Biochemist: We have a nanobody against a GntR C-terminal domain-containing protein from Burkholderiales.

The target sequence is: MHIEIDTFRQSIRHGDAAWRTRLQQAFDELAAVEQPVCAEHRLRWEHLNARFHEALIAAHASPWTLKVLRLLTRHGERYRRYAIGLVDSGRDVHAEHREIFELAMAGLEARAALALEAHIRATPDLLLRAQRDGMKVLPG

The starting nanobody is: EVQLVESGGGQVETGGSLRLSCQASGSIESYSVAAWFRQRPGKEREFVATISISSGTPTYGSSVKGRFTISRDNAKSTVYLQMNSLKPEDTAVYYCYAGDDYRESWGQGTQVTVSS

The predicted pose of the binder on its target:
Amino acid sequence: MHIEIDTFRQSIRHGDAAWRTRLQQAFDELAAVEQPVCAEHRLRWEHLNARFHEALIAAHASPWTLKVLRLLTRHGERYRRYAIGLVDSGRDVHAEHREIFELAMAGLEARAALALEAHIRATPDLLLRAQRDGMKVLPG
Amino acid sequence: EVQLVESGGGQVETGGSLRLSCQASGSIESYSVAAWFRQRPGKEREFVATISISSGTPTYGSSVKGRFTISRDNAKSTVYLQMNSLKPEDTAVYYCYAGDDYRESWGQGTQVTVSS
Repeated sequence: MHIEIDTFRQSIRHGDAAWRTRLQQAFDELAAVEQPVCAEHRLRWEHLNARFHEALIAAHASPWTLKVLRLLTRHGERYRRYAIGLVDSGRDVHAEHREIFELAMAGLEARAALALEAHIRATPDLLLRAQRDGMKVLPG
Repeated sequence: EVQLVESGGGQVETGGSLRLSCQASGSIESYSVAAWFRQRPGKEREFVATISISSGTPTYGSSVKGRFTISRDNAKSTVYLQMNSLKPEDTAVYYCYAGDDYRESWGQGTQVTVSS
């Protein structure tokens, strides 16, 4: 978690036009398959979602850092895949991606990092609720 | 937070120029950034340019670099986008943006139409 958020902040701080171009392209491609997300496009969505998250950090990530984050992201993808199957949770995943994208492109590092952190954390929270029979809420 | 109002949009021929202005309702000096985004027909909103309010340092999207110039005048609380060498693919609604760690404002947008 911290590696991805820290790398994202550094990417915004140091990102150039090439980084912004790749991030724009990744966002556009992902947006095309998540409005709405449907079963027919689920595997494509998973691929493009991973590419979007890699694009967010690409201005600062070394090839080694990307390999480590890909390994960690594969575990997160399984949780996101499960949570997408619980789409009735009320999440608007596209709106979350759009917020992260717009804040990053505008250069608002701290707010973009908070948005990304909230987005990443939401998947484990949904899995915990599903394990408690869907009707329980985490203690407040 | 400030309110932002764009102006200067309109219709222009390919190769032409337009200058967009974004007037803020109050001082923008305490904001971190101002930016322009655009939404082309049938597409997601895309990044055009951003400028640091304090330093004046700009960054551009690759499709507009070399043709567009973002600037700001803190005394007038105004952000500008000078658009030169316009192409039909620049046809979009252009939105002004200002933000910092606590707040953000979007303009209502101004239409730019570039005819062949």

How does it sit on the target?

Structural biologist: Every structure and binding outcome here is a computed prediction, not a measurement. Numbering runs sequentially along each chain, with no antibody scheme.

Much of the contact comes from the nanobody's framework. Its F37, F47 and W106 together cover target R20, E102 and M105. Binder R45 forms a salt bridge with target E102, while binder E44 lies against target F27 and A31 and hydrogen-bonds to Q35 and H94. From the CDRs, V33, T50 and Y97 gather around target A106 and L108, where a helix runs into a loop, and binder R103 and E104 engage target R111.

Biochemist: If we make T57->S in the binder, do we lose affinity?

Structural biologist: No, we are predicted to gain it. Neither threonine nor serine at this CDR2 position keeps a lasting contact with the target, so the contacts don't explain why removing a methyl group helps. This mutant becomes the running best.

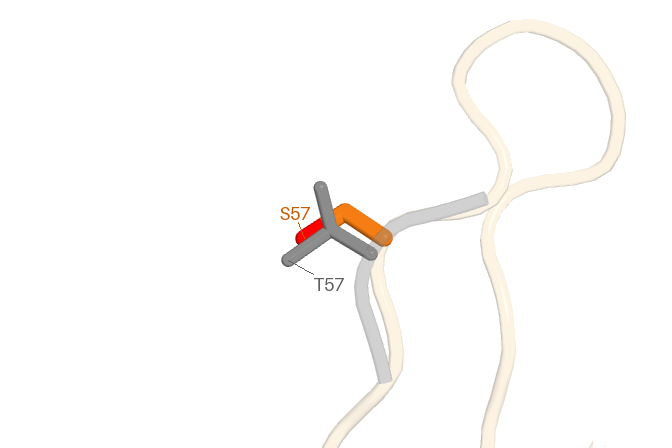
Binder T57->S, with the old side chain gray and the new one orange; target residues, blue in these close-ups, are too distant to appear here. Here and below, any dashes link polar atoms that lie close in one sampled model; the description keeps to bonds found in a majority of the models.

Biochemist: Does the S32->F mutant bind less well than the running best?

Structural biologist: Yes, far less well by prediction. S32 in CDR1 only grazes target L108, and with phenylalanine there the nanobody cannot be placed reliably. The ring may be too bulky, but that is an inference. We keep serine.

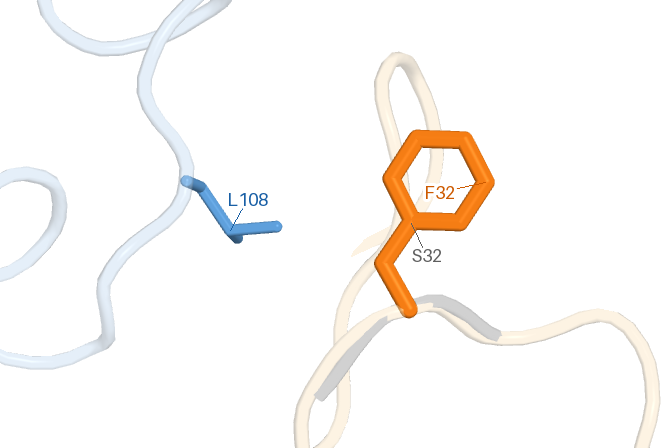
Binder S32->F, overlaid on the earlier pose beside target L108.

Biochemist: What is the expected affinity change for E104->S?

Structural biologist: An increase. The CDR3 glutamate rests against target R111 and forms a salt bridge with it, whereas serine makes a hydrogen bond. Elsewhere, binder R45 gains a backbone hydrogen bond to target Q24. Perhaps the shorter side chain lets the nanobody settle better. The substitution joins the running best.

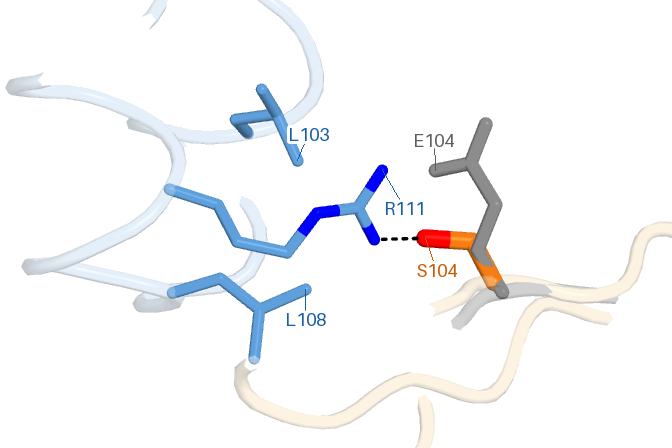
Binder E104->S with target L103, L108 and R111.

Biochemist: Would R103->K likely compromise the binder's hold?

Structural biologist: Unlikely; the predicted hold stays about the same. This CDR3 residue bonds to target R111 through the backbone, which lysine does too, while preserving the positive charge. With no advantage to the swap, R103 stays.

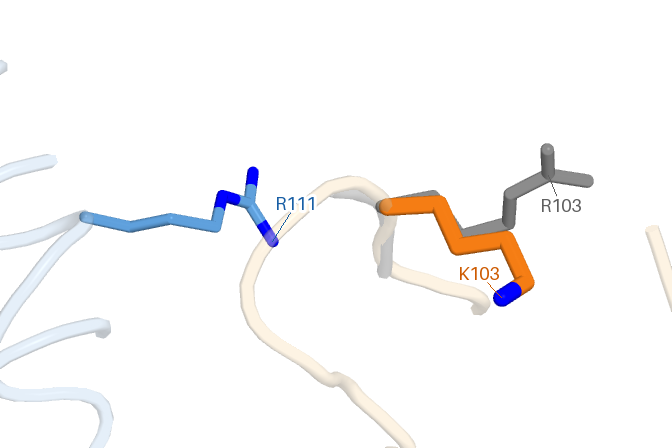
Binder R103->K with target R111.

Biochemist: Should V33->T and T50->R go into affinity maturation together?

Structural biologist: Yes; the pair seems to boost predicted binding. In CDR1, V33 leans on target L108, while the similarly sized but polar threonine sits against A106 and hydrogen-bonds to its backbone. In CDR2, T50 touches target A106 and bonds to that backbone; arginine bonds to the backbone of target M105 instead and lies along A106 and G107.

That brings it near the like charge of target R20, a cost the new contacts may outweigh. We can't credit either substitution alone, and both enter the running best.

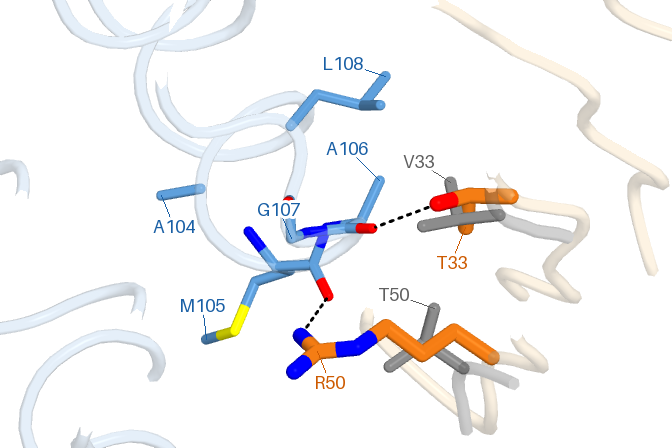
Binder V33->T and T50->R with target residues A104 through L108.

Biochemist: If we then make R50->Q, do we lose affinity?

Structural biologist: Yes, predicted affinity falls sharply. Glutamine escapes the like charge and still touches target A106, but loses G107 and the bond to the M105 backbone, possibly for lack of reach. Binder T33 picks up target L108, while binder R45 loses its bond to target Q24. We keep arginine.

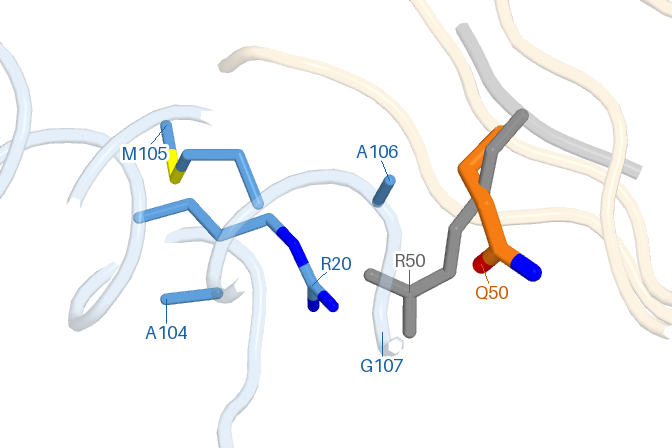
Binder R50->Q with target R20, M105, A106 and G107.

Biochemist: Does a mutant with D101->N and S104->E bind less well than the running best?

Structural biologist: Yes, it is expected to bind much less well. In CDR3, D101 only brushes target A110 and R111, and S104 hydrogen-bonds to R111. The pair effectively moves a negative charge along the loop, but there is no trustworthy model of the complex to show what goes amiss. Neither is carried forward.

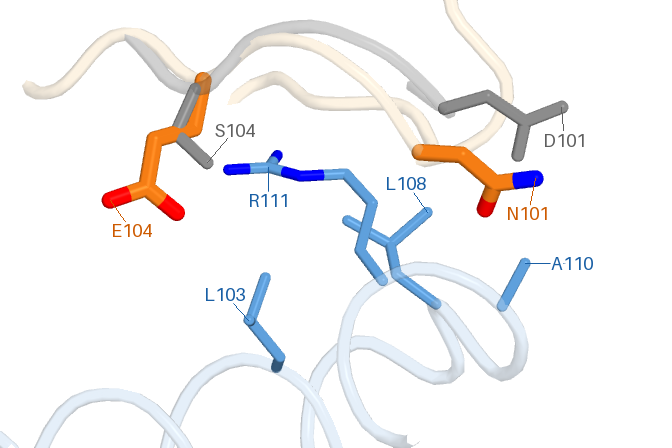
Binder D101->N and S104->E, overlaid on the earlier pose with target L103, L108, A110 and R111.

Biochemist: What affinity change should we expect from R50->Y?

Structural biologist: A large predicted decrease. Tyrosine lies against target R20, A106 and G107, and binder F37 gains contact with A106. However, the hydrogen bond to the target's M105 backbone disappears, as does the one from binder R45 to target Q24. Aromatic packing seems a poor replacement for those bonds, so R50 remains.

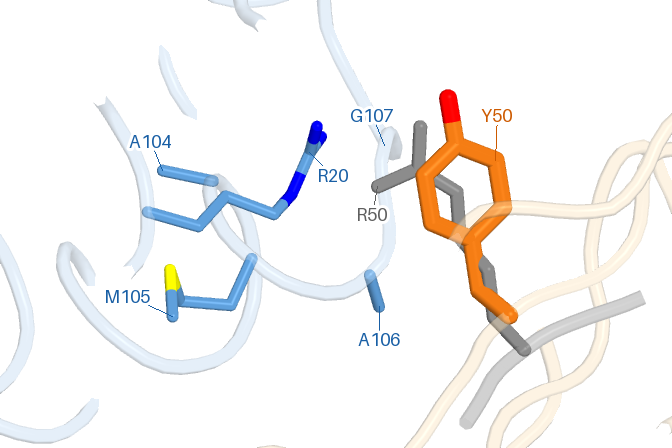
Binder R50->Y with target R20, M105, A106 and G107.

Biochemist: Would R103->K together with S104->Y likely compromise the hold?

Structural biologist: Yes, and severely, in the prediction. Tyrosine trades serine's hydrogen bond to target R111 for one to target E99, and rests against target L103 and R111. Binder F37 and D101 gain contacts with target A106 and A110, respectively, but binder position 103 loses its backbone bond to R111.

Since R103->K alone was neutral in an earlier design, I suspect the bulky tyrosine shifts CDR3. We take neither.

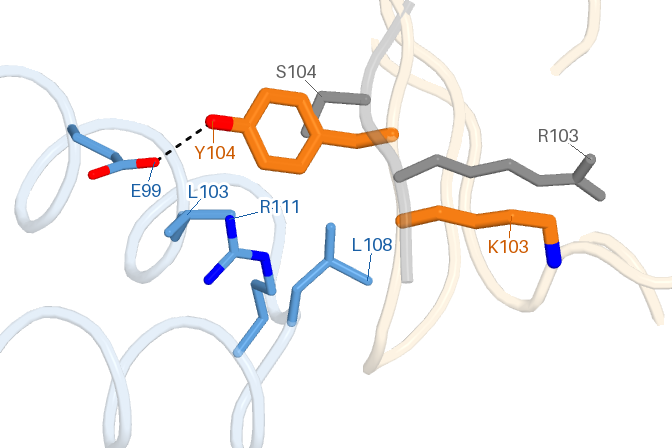
Binder R103->K and S104->Y with target E99, L103, L108 and R111.

Biochemist: Should Y97->F and G99->M go into the maturation round?

Structural biologist: No; together they seem to undermine computed binding badly. Binder Y97 covers target A106 and L108, and binder G99 just skims L108. The mutant drops a hydroxyl and adds a long side chain in CDR3, and no dependable bound arrangement emerges. This pair can't tell us which change is responsible, and both are left out.

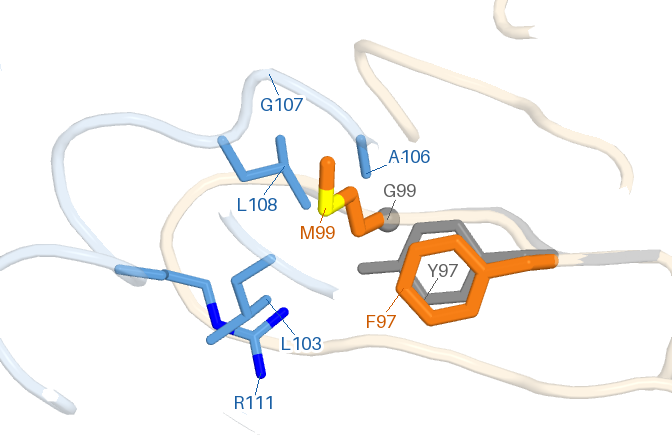
Binder Y97->F and G99->M, overlaid on the earlier pose with target L103, A106, L108 and R111.

Biochemist: If we make S104->E by itself, do we lose affinity?

Structural biologist: Yes, modelled affinity falls. The salt bridge to target R111 returns in place of serine's hydrogen bond, and again serine fares better. A charged group is costly to pull away from water, and this ion pair may not repay that cost. S104 stays.

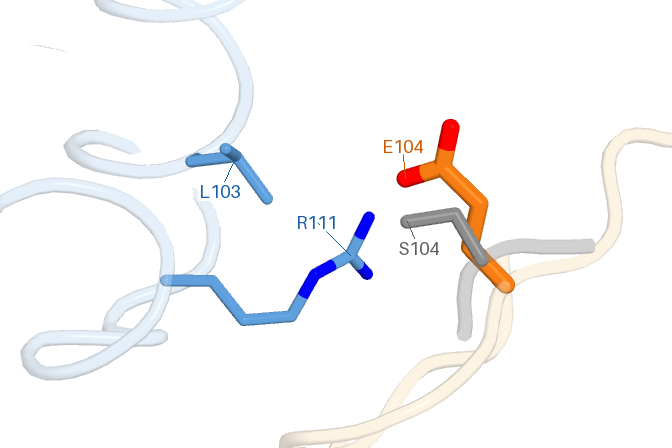
Binder S104->E with target L103 and R111.

Biochemist: Does the R50->F mutant bind less well than the running best?

Structural biologist: Yes, less well, as predicted here. The ring meets target R20 and A106, but has no donor for the M105 backbone and leaves G107. As with tyrosine, binder F37 gains target A106 and binder R45 loses its bond to target Q24. The contacts don't explain why the setback is smaller than with tyrosine. Arginine is retained.

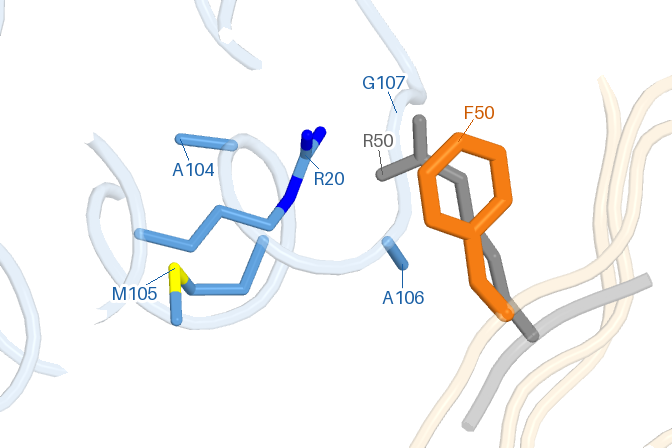
Binder R50->F with target R20, M105, A106 and G107.

Biochemist: What is the expected affinity change for G99->P?

Structural biologist: A steep predicted decrease. The glycine hardly reaches target L108, yet with proline the nanobody has no convincing placement. Glycine allows backbone angles that proline forbids, so CDR3 may need that freedom, or simply the space. We keep G99.

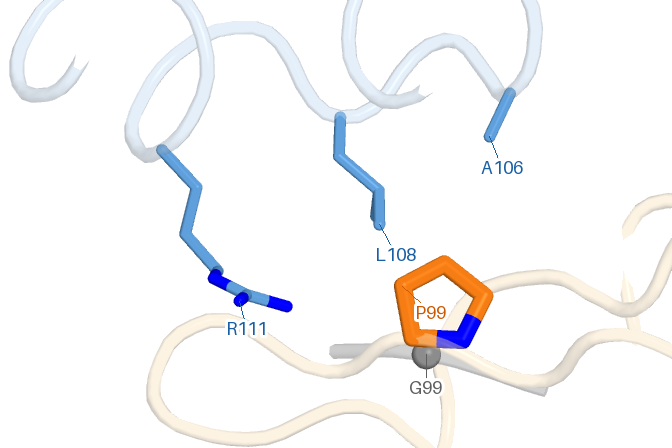
Binder G99->P, overlaid on the earlier pose with target A106, L108 and R111.

Biochemist: Would Y97->L likely loosen the binder's hold?

Structural biologist: Unlikely; the computed hold is about the same. Leucine makes only glancing contact with target A106 and L108, which tyrosine covers. Binder S62 and R103 also lose their bonds to target T21 and R111, respectively. New contacts from binder F37 to target A106 and binder D101 to target A110 may compensate. The running best keeps Y97.

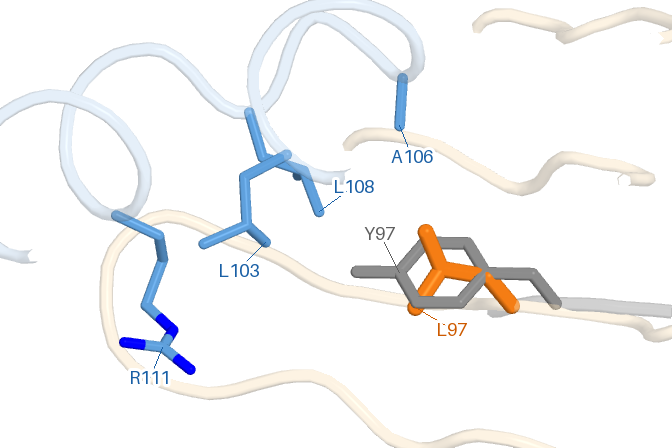
Binder Y97->L with target L103, A106, L108 and R111.

Biochemist: Should R50->I with Y97->R go into affinity maturation?

Structural biologist: No; the pair is predicted to weaken binding. Isoleucine keeps only target A106 of arginine's partners, while binder position 97 moves from target A106 to L103, still touching L108. Binder F37, T59 and D101 gain contacts, but binder R45 and E46 lose their links to target Q24, and binder S62 its bond to target T21. Neither is adopted.

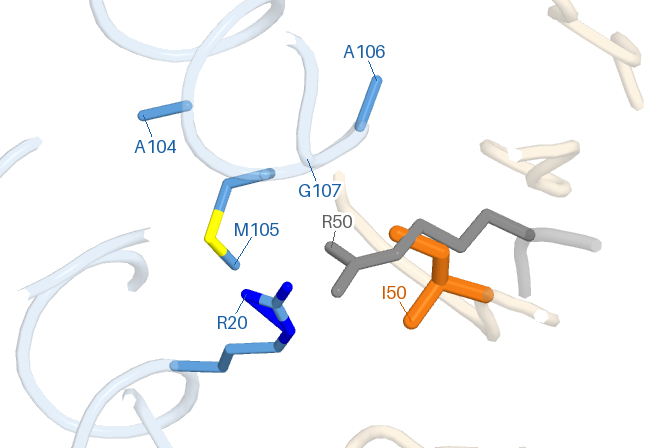
Binder R50->I with target R20, M105, A106 and G107.

Biochemist: If we make R50->I alone, do we lose affinity?

Structural biologist: Yes, predicted affinity falls. Isoleucine touches target A106, but its hydrocarbon side chain cannot bond to the M105 backbone. Binder F37 and T59 gain target A106 and A17, respectively. Against that, binder R45 loses both its bond to target Q24 and its salt bridge with E102, and binder E46 leaves Q24. R50 stays.

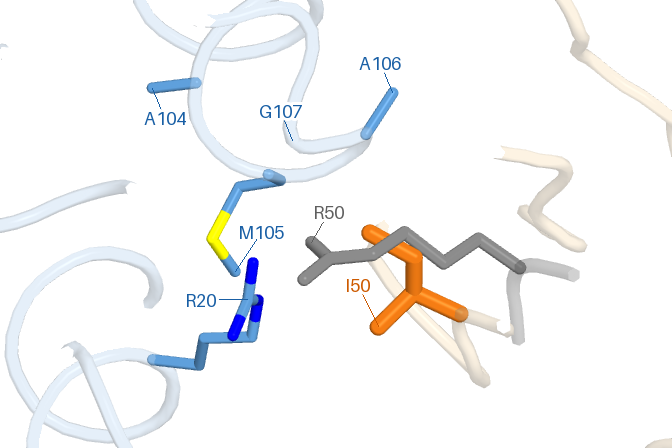
Binder R50->I beside target R20 and A104 through G107.

Biochemist: Which design is best overall?

Structural biologist: The one carrying V33->T, T50->R, T57->S and E104->S. It is predicted to bind far better than the start, with a confidently modelled interface.

Its sequence is: EVQLVESGGGQVETGGSLRLSCQASGSIESYSTAAWFRQRPGKEREFVARISISSGSPTYGSSVKGRFTISRDNAKSTVYLQMNSLKPEDTAVYYCYAGDDYRSSWGQGTQVTVSS

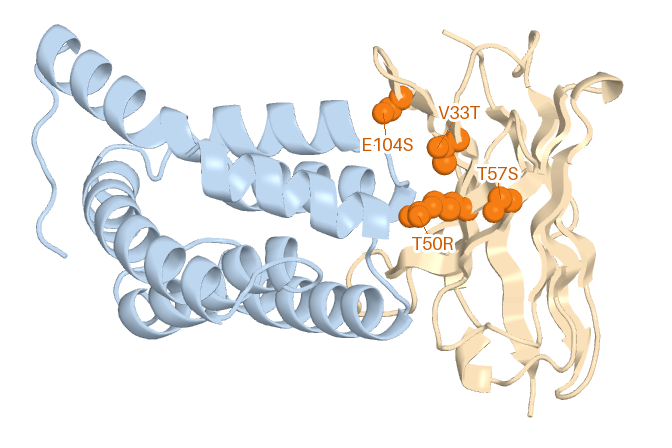
The whole final complex, with the target pale blue, the binder pale orange and the side chains that differ from the start as orange spheres.

Biochemist: So what does this target want from a binder?

Structural biologist: The predictions favor hydrogen bonds to the target backbone at the end of the helix, around M105 and A106, supplied by binder R50 and T33. They also favor small, polar serine at binder 104 facing target R111, supported by backbone bonds from binder D100 and R103. Binder 103 accepts lysine as a lone change, and 97 accepts tyrosine or leucine. Serine is preferred to threonine at binder 57, for no visible reason.

The framework carries much of the remaining interface: aromatic F37, F47 and W106 over target R20, E102 and M105, and charged E44 and R45 reaching target Q35, H94 and E102. Those positions are untested, so their importance is inferred from contacts.

On the binder, the predictions argue against glutamine, isoleucine, phenylalanine or tyrosine at 50, and glutamate or tyrosine at 104. They also favor keeping S32 and G99 small, even though both scarcely meet the target.